# Redesigning a Small Helical Binder for a Potassium Channel Protein, One Mutation at a Time

The target is a potassium channel family protein from Cyanophyceae, the cyanobacteria; the sequence used here may be only one domain of it. Potassium channels let potassium ions cross cell membranes.

Target sequence: MYVLIGGGGLVGLSLSQKLLELGHTVAVIDIDPNACRYAREKIGAMAFEGSAVSTEVLLEAGIRKANSLVAALRSDALNLAMVTLAKHYGVPHIISRMRHPDFAEPLRLAGVTIAKFSASLLSAATKELALRIPASNNTS

The binder is a 78-residue minibinder, a small protein built from helices.

Starting binder sequence: SADEAAIRRLAAEALSEEEQARIERRLADPKLRRAVLKQFRKFSRIFRELGPEGRREGMQREVRLFATPGGFRELLEQ

Here is the predicted structure of the unmutated complex.
Amino acid sequence: MYVLIGGGGLVGLSLSQKLLELGHTVAVIDIDPNACRYAREKIGAMAFEGSAVSTEVLLEAGIRKANSLVAALRSDALNLAMVTLAKHYGVPHIISRMRHPDFAEPLRLAGVTIAKFSASLLSAATKELALRIPASNNTS
Amino acid sequence: SADEAAIRRLAAEALSEEEQARIERRLADPKLRRAVLKQFRKFSRIFRELGPEGRREGMQREVRLFATPGGFRELLEQ
Repeated sequence: MYVLIGGGGLVGLSLSQKLLELGHTVAVIDIDPNACRYAREKIGAMAFEGSAVSTEVLLEAGIRKANSLVAALRSDALNLAMVTLAKHYGVPHIISRMRHPDFAEPLRLAGVTIAKFSASLLSAATKELALRIPASNNTS
Repeated sequence: SADEAAIRRLAAEALSEEEQARIERRLADPKLRRAVLKQFRKFSRIFRELGPEGRREGMQREVRLFATPGGFRELLEQ
């Protein structure tokens, strides 16, 4: 499945590595070219340099074909904006980082499947996306 | 201003009287007002390409942020 990750910090890159190991296709969006280079060269993910809340960057990264999106930015307000864009483009599974608990309700109302504090994001996103297996793809 | 009027309209549609009062207190403080308006304009630009319905829905989410007790300090740092 195609997973789009906003933010290429430690958590975003660690999640990318685990999702690639599970057989997903992963792209990371970050304004830092060093983070993008690391994602490509060390992790093996696709990377798009730019703002994760730019509609132009999101479209270039293929948000319309993304099965899942993880908003892992450091700003709760920007994560809320990214989630709102993801919902608009029809992304079915949306996971968001949350730093302040007062963002739990705004994120839930925006359509987030899971909102997690930073410490829990990697574990929760990995578990949620590992459970997201299409029923028609039974290989037994 | 037109942006303040838009914030108040969105708040009246989506938020409780207590939440609306919190926004009014923030708009009354010059530093907080500047931060609220800067953030409102930023997210208006982000959502503009979604069309009128998408923009309205997105801005309703952002207006709730302006009423949120804890998330507001983050606006001042951006």

The binding site combines a greasy patch with a more polar rim. On the target, A77, L80, A81, T84 and L85 line a helix, with V53 and H88 close by. F103 and A110 add more nonpolar surface, while S75, D76 and D102 supply polar and acidic groups. The binder's helix 3 lays F43, I46, F47 and L50 against the first patch. Helix 4 brings R61, E62 and L65, and the C-terminal end adds G70, E74 and Q78.

Structures and outcomes alike come from computation, with no experiment behind them. Each design is compared with the reference, the best design so far, and replaces it only if it is predicted to be better.

## 1. E74D

E74 sits on helix 5 of the binder. Its side chain hydrogen-bonded to S75 and to the backbone of D76 on the target, although D76 carries the same negative charge. The mutation to aspartate keeps the acid but shortens the side chain.

Summary for E74D: a neutral change, by prediction. The reference stayed as it was.

D74 kept both hydrogen bonds, added one to the backbone of A77, and also touched H100 and F103. Keeping the same charged group probably explains why so little changed, and the extra contacts brought no predicted gain.

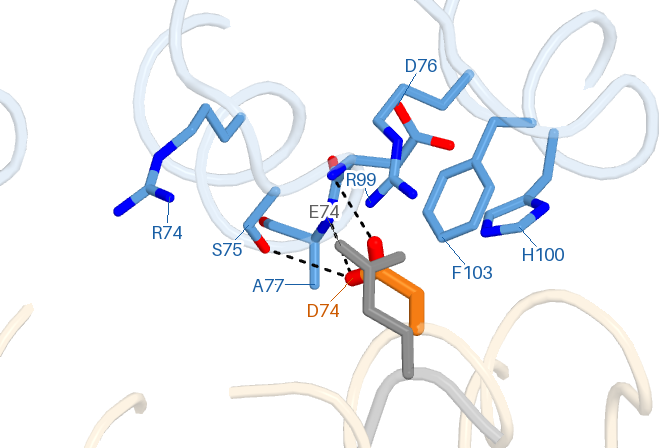
Close-up of E74D, with target residues R74, S75, D76, A77, R99, H100 and F103 in blue, the old side chain in gray and the new one in orange. These views use one predicted model apiece and draw its polar contacts as dashes; the discussion ignores those that don't recur across predictions.

## 2. F47I

F47 lies in the middle of the binder's helix 3, where its ring rested against A81, T84 and L85 of the target. Isoleucine is also nonpolar, but it is smaller and has no ring.

In this model, F47I appears to leave the binder far worse at binding the target, so the reference was kept.

The prediction no longer settled on a binding arrangement it could trust, so there are no new contacts to read. A likely reason is that isoleucine lacks the broad aromatic face that covered this patch.

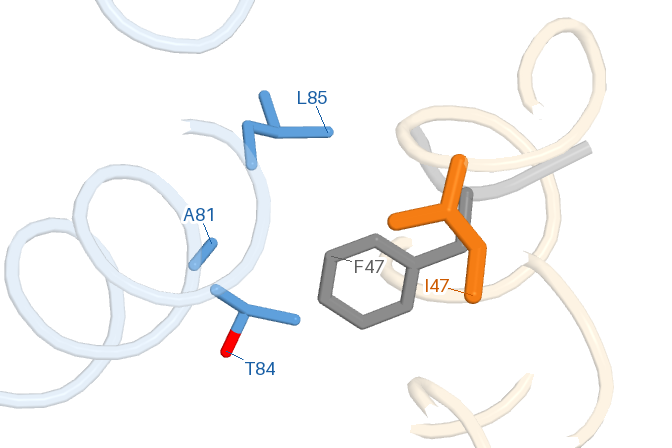
Close-up of F47I, with target residues A81, T84 and L85.

## 3. K42F

K42, on helix 3, sat at the edge of the interface and made only slight contact with the target's L78. Phenylalanine replaces its positive charge with a bulky nonpolar ring.

It is K42F whose consequences for binding are reported here: binding is predicted to worsen. The reference did not change.

F42 did settle against L78, and E74 gained a hydrogen bond to H100. Elsewhere, though, the G70 backbone lost its hydrogen bond to D102, and Q78 lost its bond to S75. Those losses may outweigh the new greasy contact.

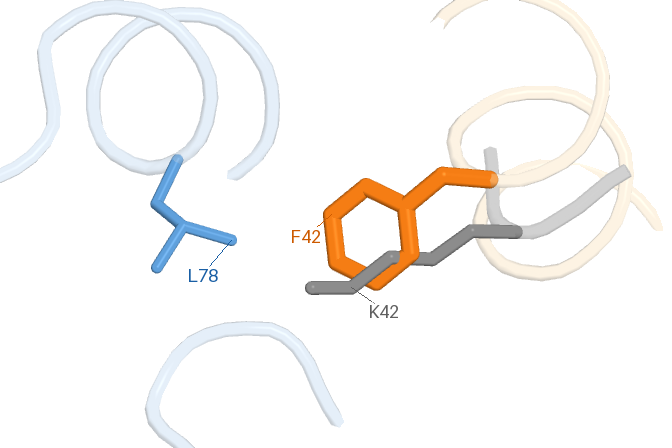
Close-up of K42F, with target residue L78.

## 4. E62R

E62 is on helix 4 of the binder, where it leaned on the target's L80. Arginine is longer and reverses the charge.

Summary for E62R: a large setback, as predicted. The reference was carried forward unchanged.

No trustworthy placement on the target emerged. The old contact with L80 does not by itself explain so large a drop; the longer side chain or the reversed charge may be poorly tolerated here.

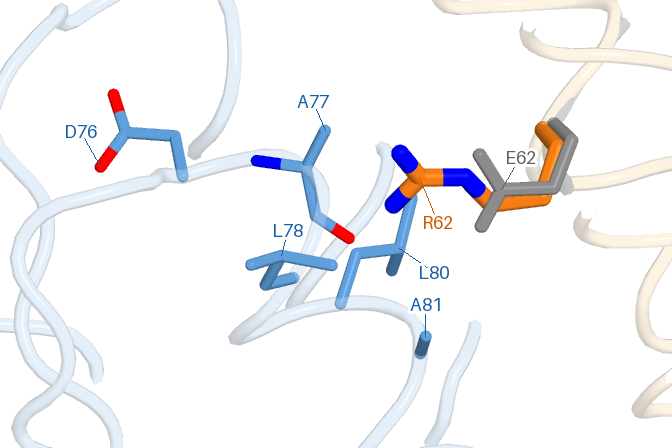
Close-up of E62R, laid onto the earlier design's pose, with target residues D76, A77, L78, L80 and A81.

## 5. E49D

E49 sits near the end of helix 3, just grazing T55 of the target. Aspartate has the same charge and is slightly shorter.

In this model, E49D appears to leave the binder better at binding the target. The design became the new reference, so D49 was carried forward.

The local contact hardly changed: D49 also just grazed T55. Farther away, E74 picked up contact with H100 and lost its hydrogen bond to the D76 backbone. These contacts do not explain the predicted gain.

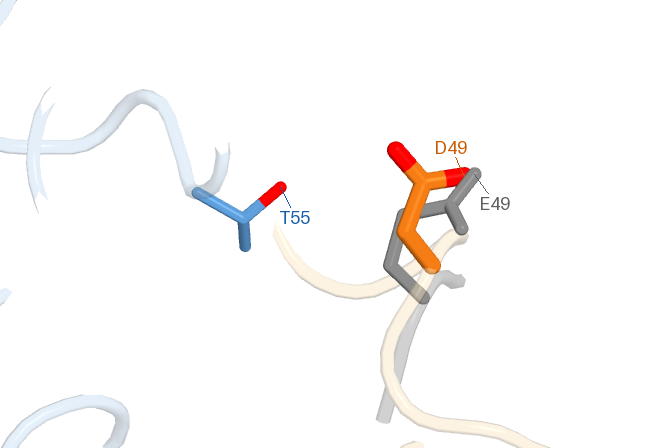
Close-up of E49D, with target residue T55.

## 6. L50A

L50 closes the row of nonpolar side chains on helix 3, resting on L85 and H88 of the target. Alanine is nonpolar too, but far smaller.

It is L50A whose consequences for binding are reported here: binding is predicted to worsen greatly. The E49D design remained the reference.

The model lost confidence in how the two proteins fit together. Alanine is probably too small to fill the space leucine occupied beside L85 and H88.

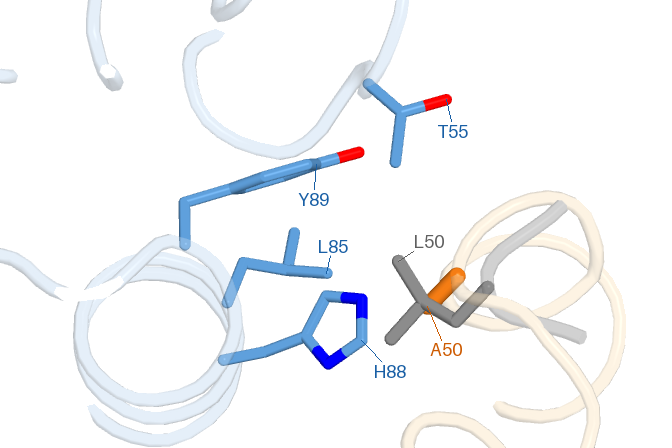
Close-up of L50A, with target residues T55, L85, H88 and Y89.

## 7. R61L

R61 is on helix 4 of the binder. In the reference, its side chain hydrogen-bonded to the backbone of L109 and lay against A110 of the target. Leucine gives up the charge and the hydrogen bond for a compact, greasy side chain.

Summary for R61L: a predicted improvement. This design became the reference, now carrying D49 and L61.

L61 nestled among L80, P106, L109 and A110. T68 also met D102, F43 touched A81 again, and E74 recovered its bond to the D76 backbone. The likely reason is that a nonpolar side chain suits these mostly nonpolar neighbors better than a charged one.

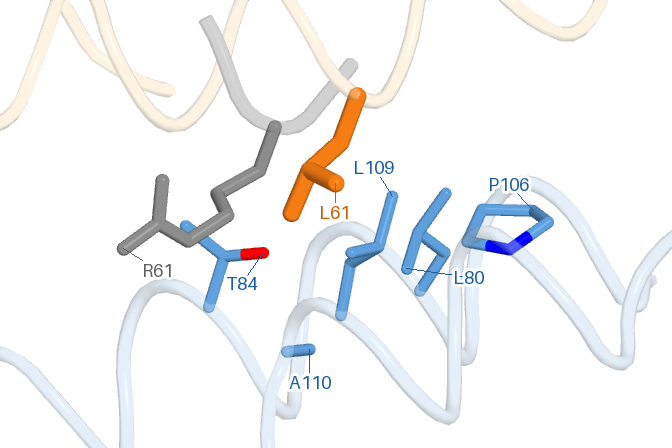
Close-up of R61L, with target residues L80, T84, P106, L109 and A110.

## 8. L50Y

This design returned to L50, still set against L85 and H88. Tyrosine is larger than leucine, with an aromatic ring and a polar hydroxyl.

In this model, L50Y appears to leave the binder far worse at binding the target. The reference kept its leucine.

Again, no dependable complex was predicted. Tyrosine may be too bulky for the space that leucine fills.

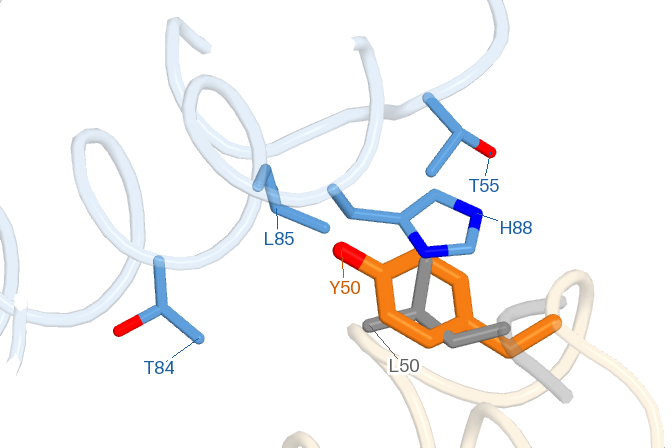
Close-up of L50Y, with target residues T55, T84, L85 and H88.

## 9. L50P

Here proline replaced the same L50, removing its contacts with L85 and H88. Proline is nonpolar, but its ring restricts the backbone and it fits poorly within a helix.

It is L50P whose consequences for binding are reported here: binding is predicted to worsen greatly, and the reference stayed in place.

The binder could not be positioned with confidence. Proline may have disturbed helix 3 as well as removing leucine's side chain.

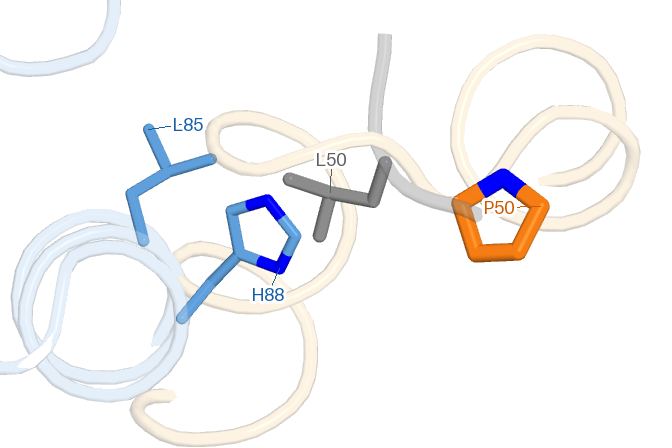
Close-up of L50P, laid onto the earlier design's pose, with target residues L85 and H88.

## 10. L50H

Histidine was the next replacement for L50, again in place of the leucine that met L85 and H88. It has a ring, but a polar one.

Summary for L50H: another large setback in the predictions. The reference was unchanged.

Once more, the modelled binding arrangement was not reliable. Histidine's polarity is probably a poor match for L85.

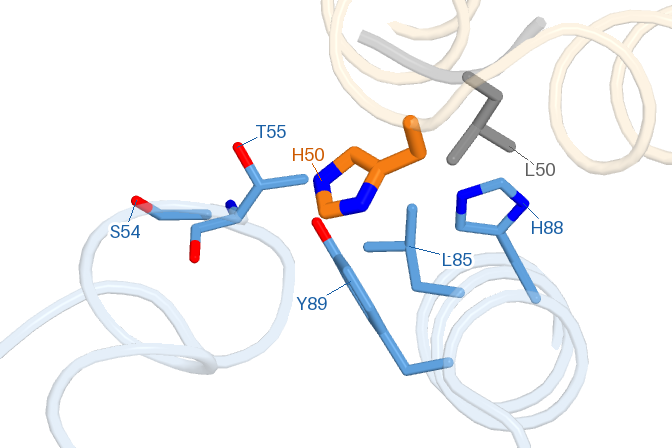
Close-up of L50H, laid onto the earlier design's pose, with target residues S54, T55, L85, H88 and Y89.

## 11. F47Q

F47 still covered A81, T84 and L85 from helix 3. Glutamine swaps its aromatic ring for a flexible, polar side chain.

In this model, F47Q appears to leave the binder worse at binding the target, so F47 was retained in the reference.

Q47 only brushed T84, and E74 lost its contact with D76. As with isoleucine, the aromatic surface was gone, which probably left the nonpolar patch poorly covered.

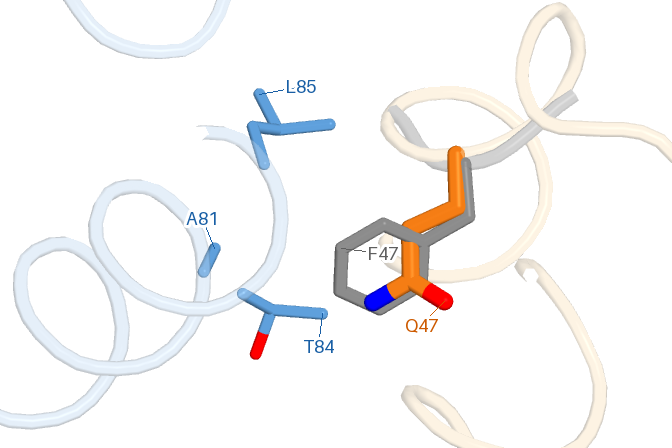
Close-up of F47Q, with target residues A81, T84 and L85.

## 12. I46R

I46, next to F47 on helix 3, was tucked against V53, A81 and L85 of the target. Arginine is longer and positively charged.

It is I46R whose consequences for binding are reported here: binding is predicted to worsen greatly. The reference held.

R46 kept its contact with V53 but lost those with A81 and L85. A charged group is likely a poor substitute for isoleucine on such a greasy surface.

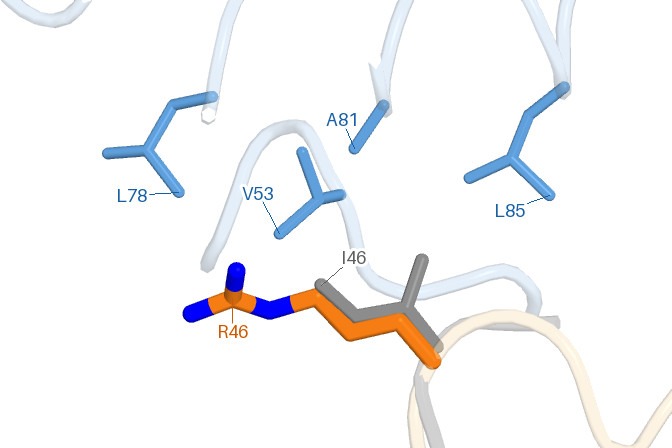
Close-up of I46R, with target residues V53, L78, A81 and L85.

## 13. G70R

G70 lies in the loop before helix 5, where its backbone hydrogen-bonded to the target's D102. Arginine adds a long, positively charged side chain to a residue that had none.

Summary for G70R: an improvement, again by prediction. The design became the reference, carrying D49, L61 and R70.

The backbone bond to D102 survived, while F43 lost its contact with A81. No new contact from the arginine side chain was identified, so the contacts leave this gain unexplained.

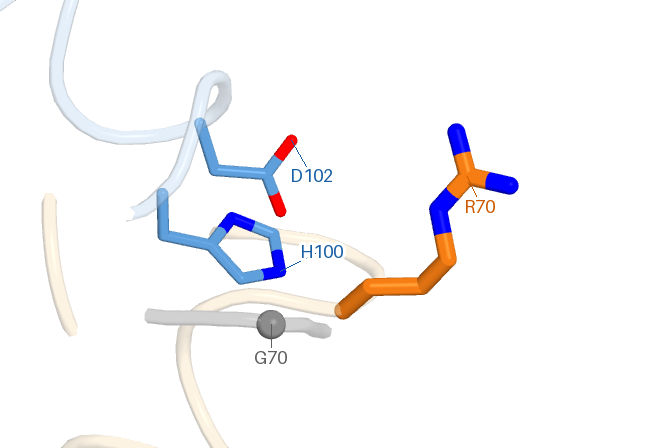
Close-up of G70R, with target residues H100 and D102.

## 14. K42R

K42 was still at the edge of helix 3, lightly touching L78. Arginine keeps the positive charge on a somewhat larger side chain.

In this model, K42R appears to leave the binder no better or worse at binding the target. The reference kept lysine.

R42 made fuller contact with L78, yet this brought no predicted benefit. Keeping the charge may be why the swap was tolerated.

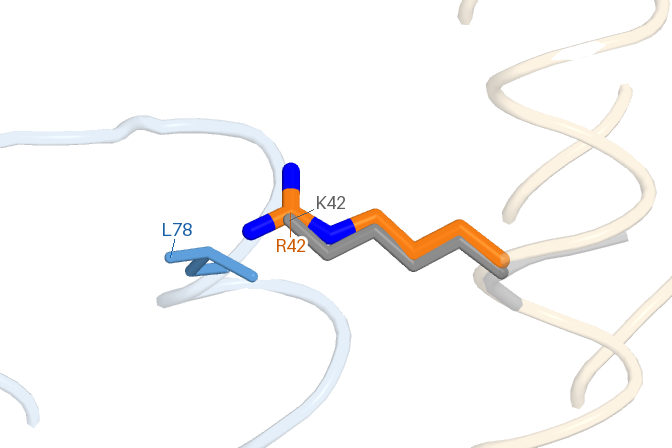
Close-up of K42R, with target residue L78.

## 15. R64Q

R64, on helix 4, formed a salt bridge with the target's E105 and also lay against L109. Glutamine is polar but uncharged, and shorter.

It is R64Q whose consequences for binding are reported here: binding is predicted to worsen greatly. R64 stayed in the reference.

Q64 made only faint contact with P106 and L109, and the salt bridge was gone. Losing that pairing of opposite charges is the likeliest reason for the drop.

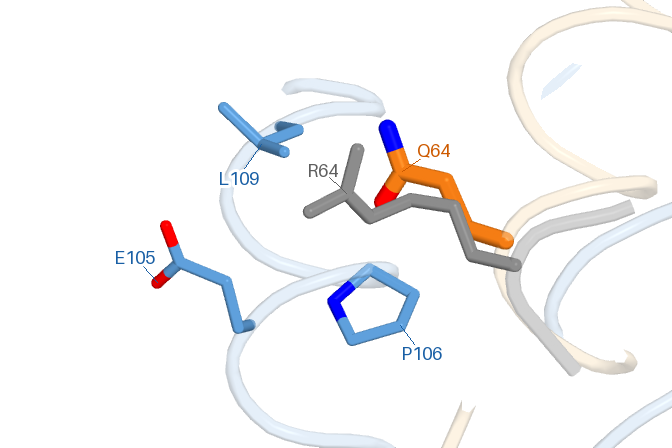
Close-up of R64Q, with target residues E105, P106 and L109.

## 16. G71N

G71 opens helix 5, and its backbone hydrogen-bonded to the target's D102. Asparagine adds a polar side chain at this spot.

Summary for G71N: a setback, according to the model. The reference was not replaced.

N71 lay close to H100, P101 and D102 but lost the backbone bond to D102. E74 gained a hydrogen bond to H100, which evidently did not compensate. The added side chain may have crowded the close approach that glycine allowed.

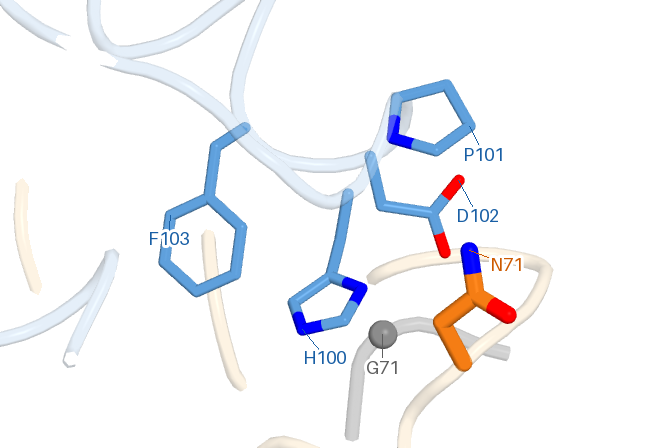
Close-up of G71N, with target residues H100, P101, D102 and F103.

## The final design

The best design overall is the one that arrived with G70R, combining E49D, R61L and G70R. It is predicted to be far better than the starting binder, and its modelled interface is confident. In it, D49 hydrogen-bonds to T55, and E62 bonds to the A81 backbone.

Final binder sequence: SADEAAIRRLAAEALSEEEQARIERRLADPKLRRAVLKQFRKFSRIFRDLGPEGRREGMQLEVRLFATPRGFRELLEQ

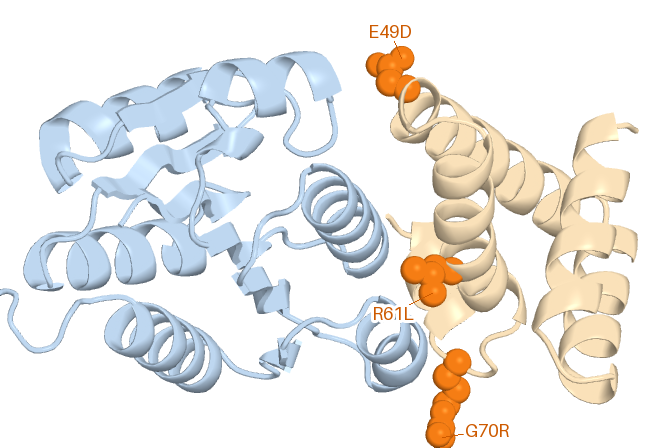
The whole final complex, with the target in pale blue, the binder in pale orange, and the side chains that differ from the start as orange spheres.

## What this target wants from a binder

The predictions favor a greasy ridge on helix 3. Position 47 calls for an aromatic side chain against A81, T84 and L85, since both isoleucine and glutamine fell short. Position 50 calls for leucine beside L85 and H88: alanine, tyrosine, proline and histidine all failed badly. Position 46 favors isoleucine over a charged arginine.

On helix 4, leucine at 61 suits the nonpolar surface around L109 and A110, while arginine at 64 should be kept to pair with E105. Glutamate at 62 is favored over arginine, though the reason is less clear.

Near D102, the predictions favor arginine at 70 and glycine at 71, where backbone hydrogen bonds matter more visibly than side chains. Aspartate is favored at 49, for reasons the contacts do not settle. At the edge, position 42 accepts lysine or arginine but not phenylalanine, and position 74 accepts either acid.

What to avoid, then, is charge or lost bulk on the helix 3 ridge, loss of the positive charge facing E105, and the assumption that every added contact helps.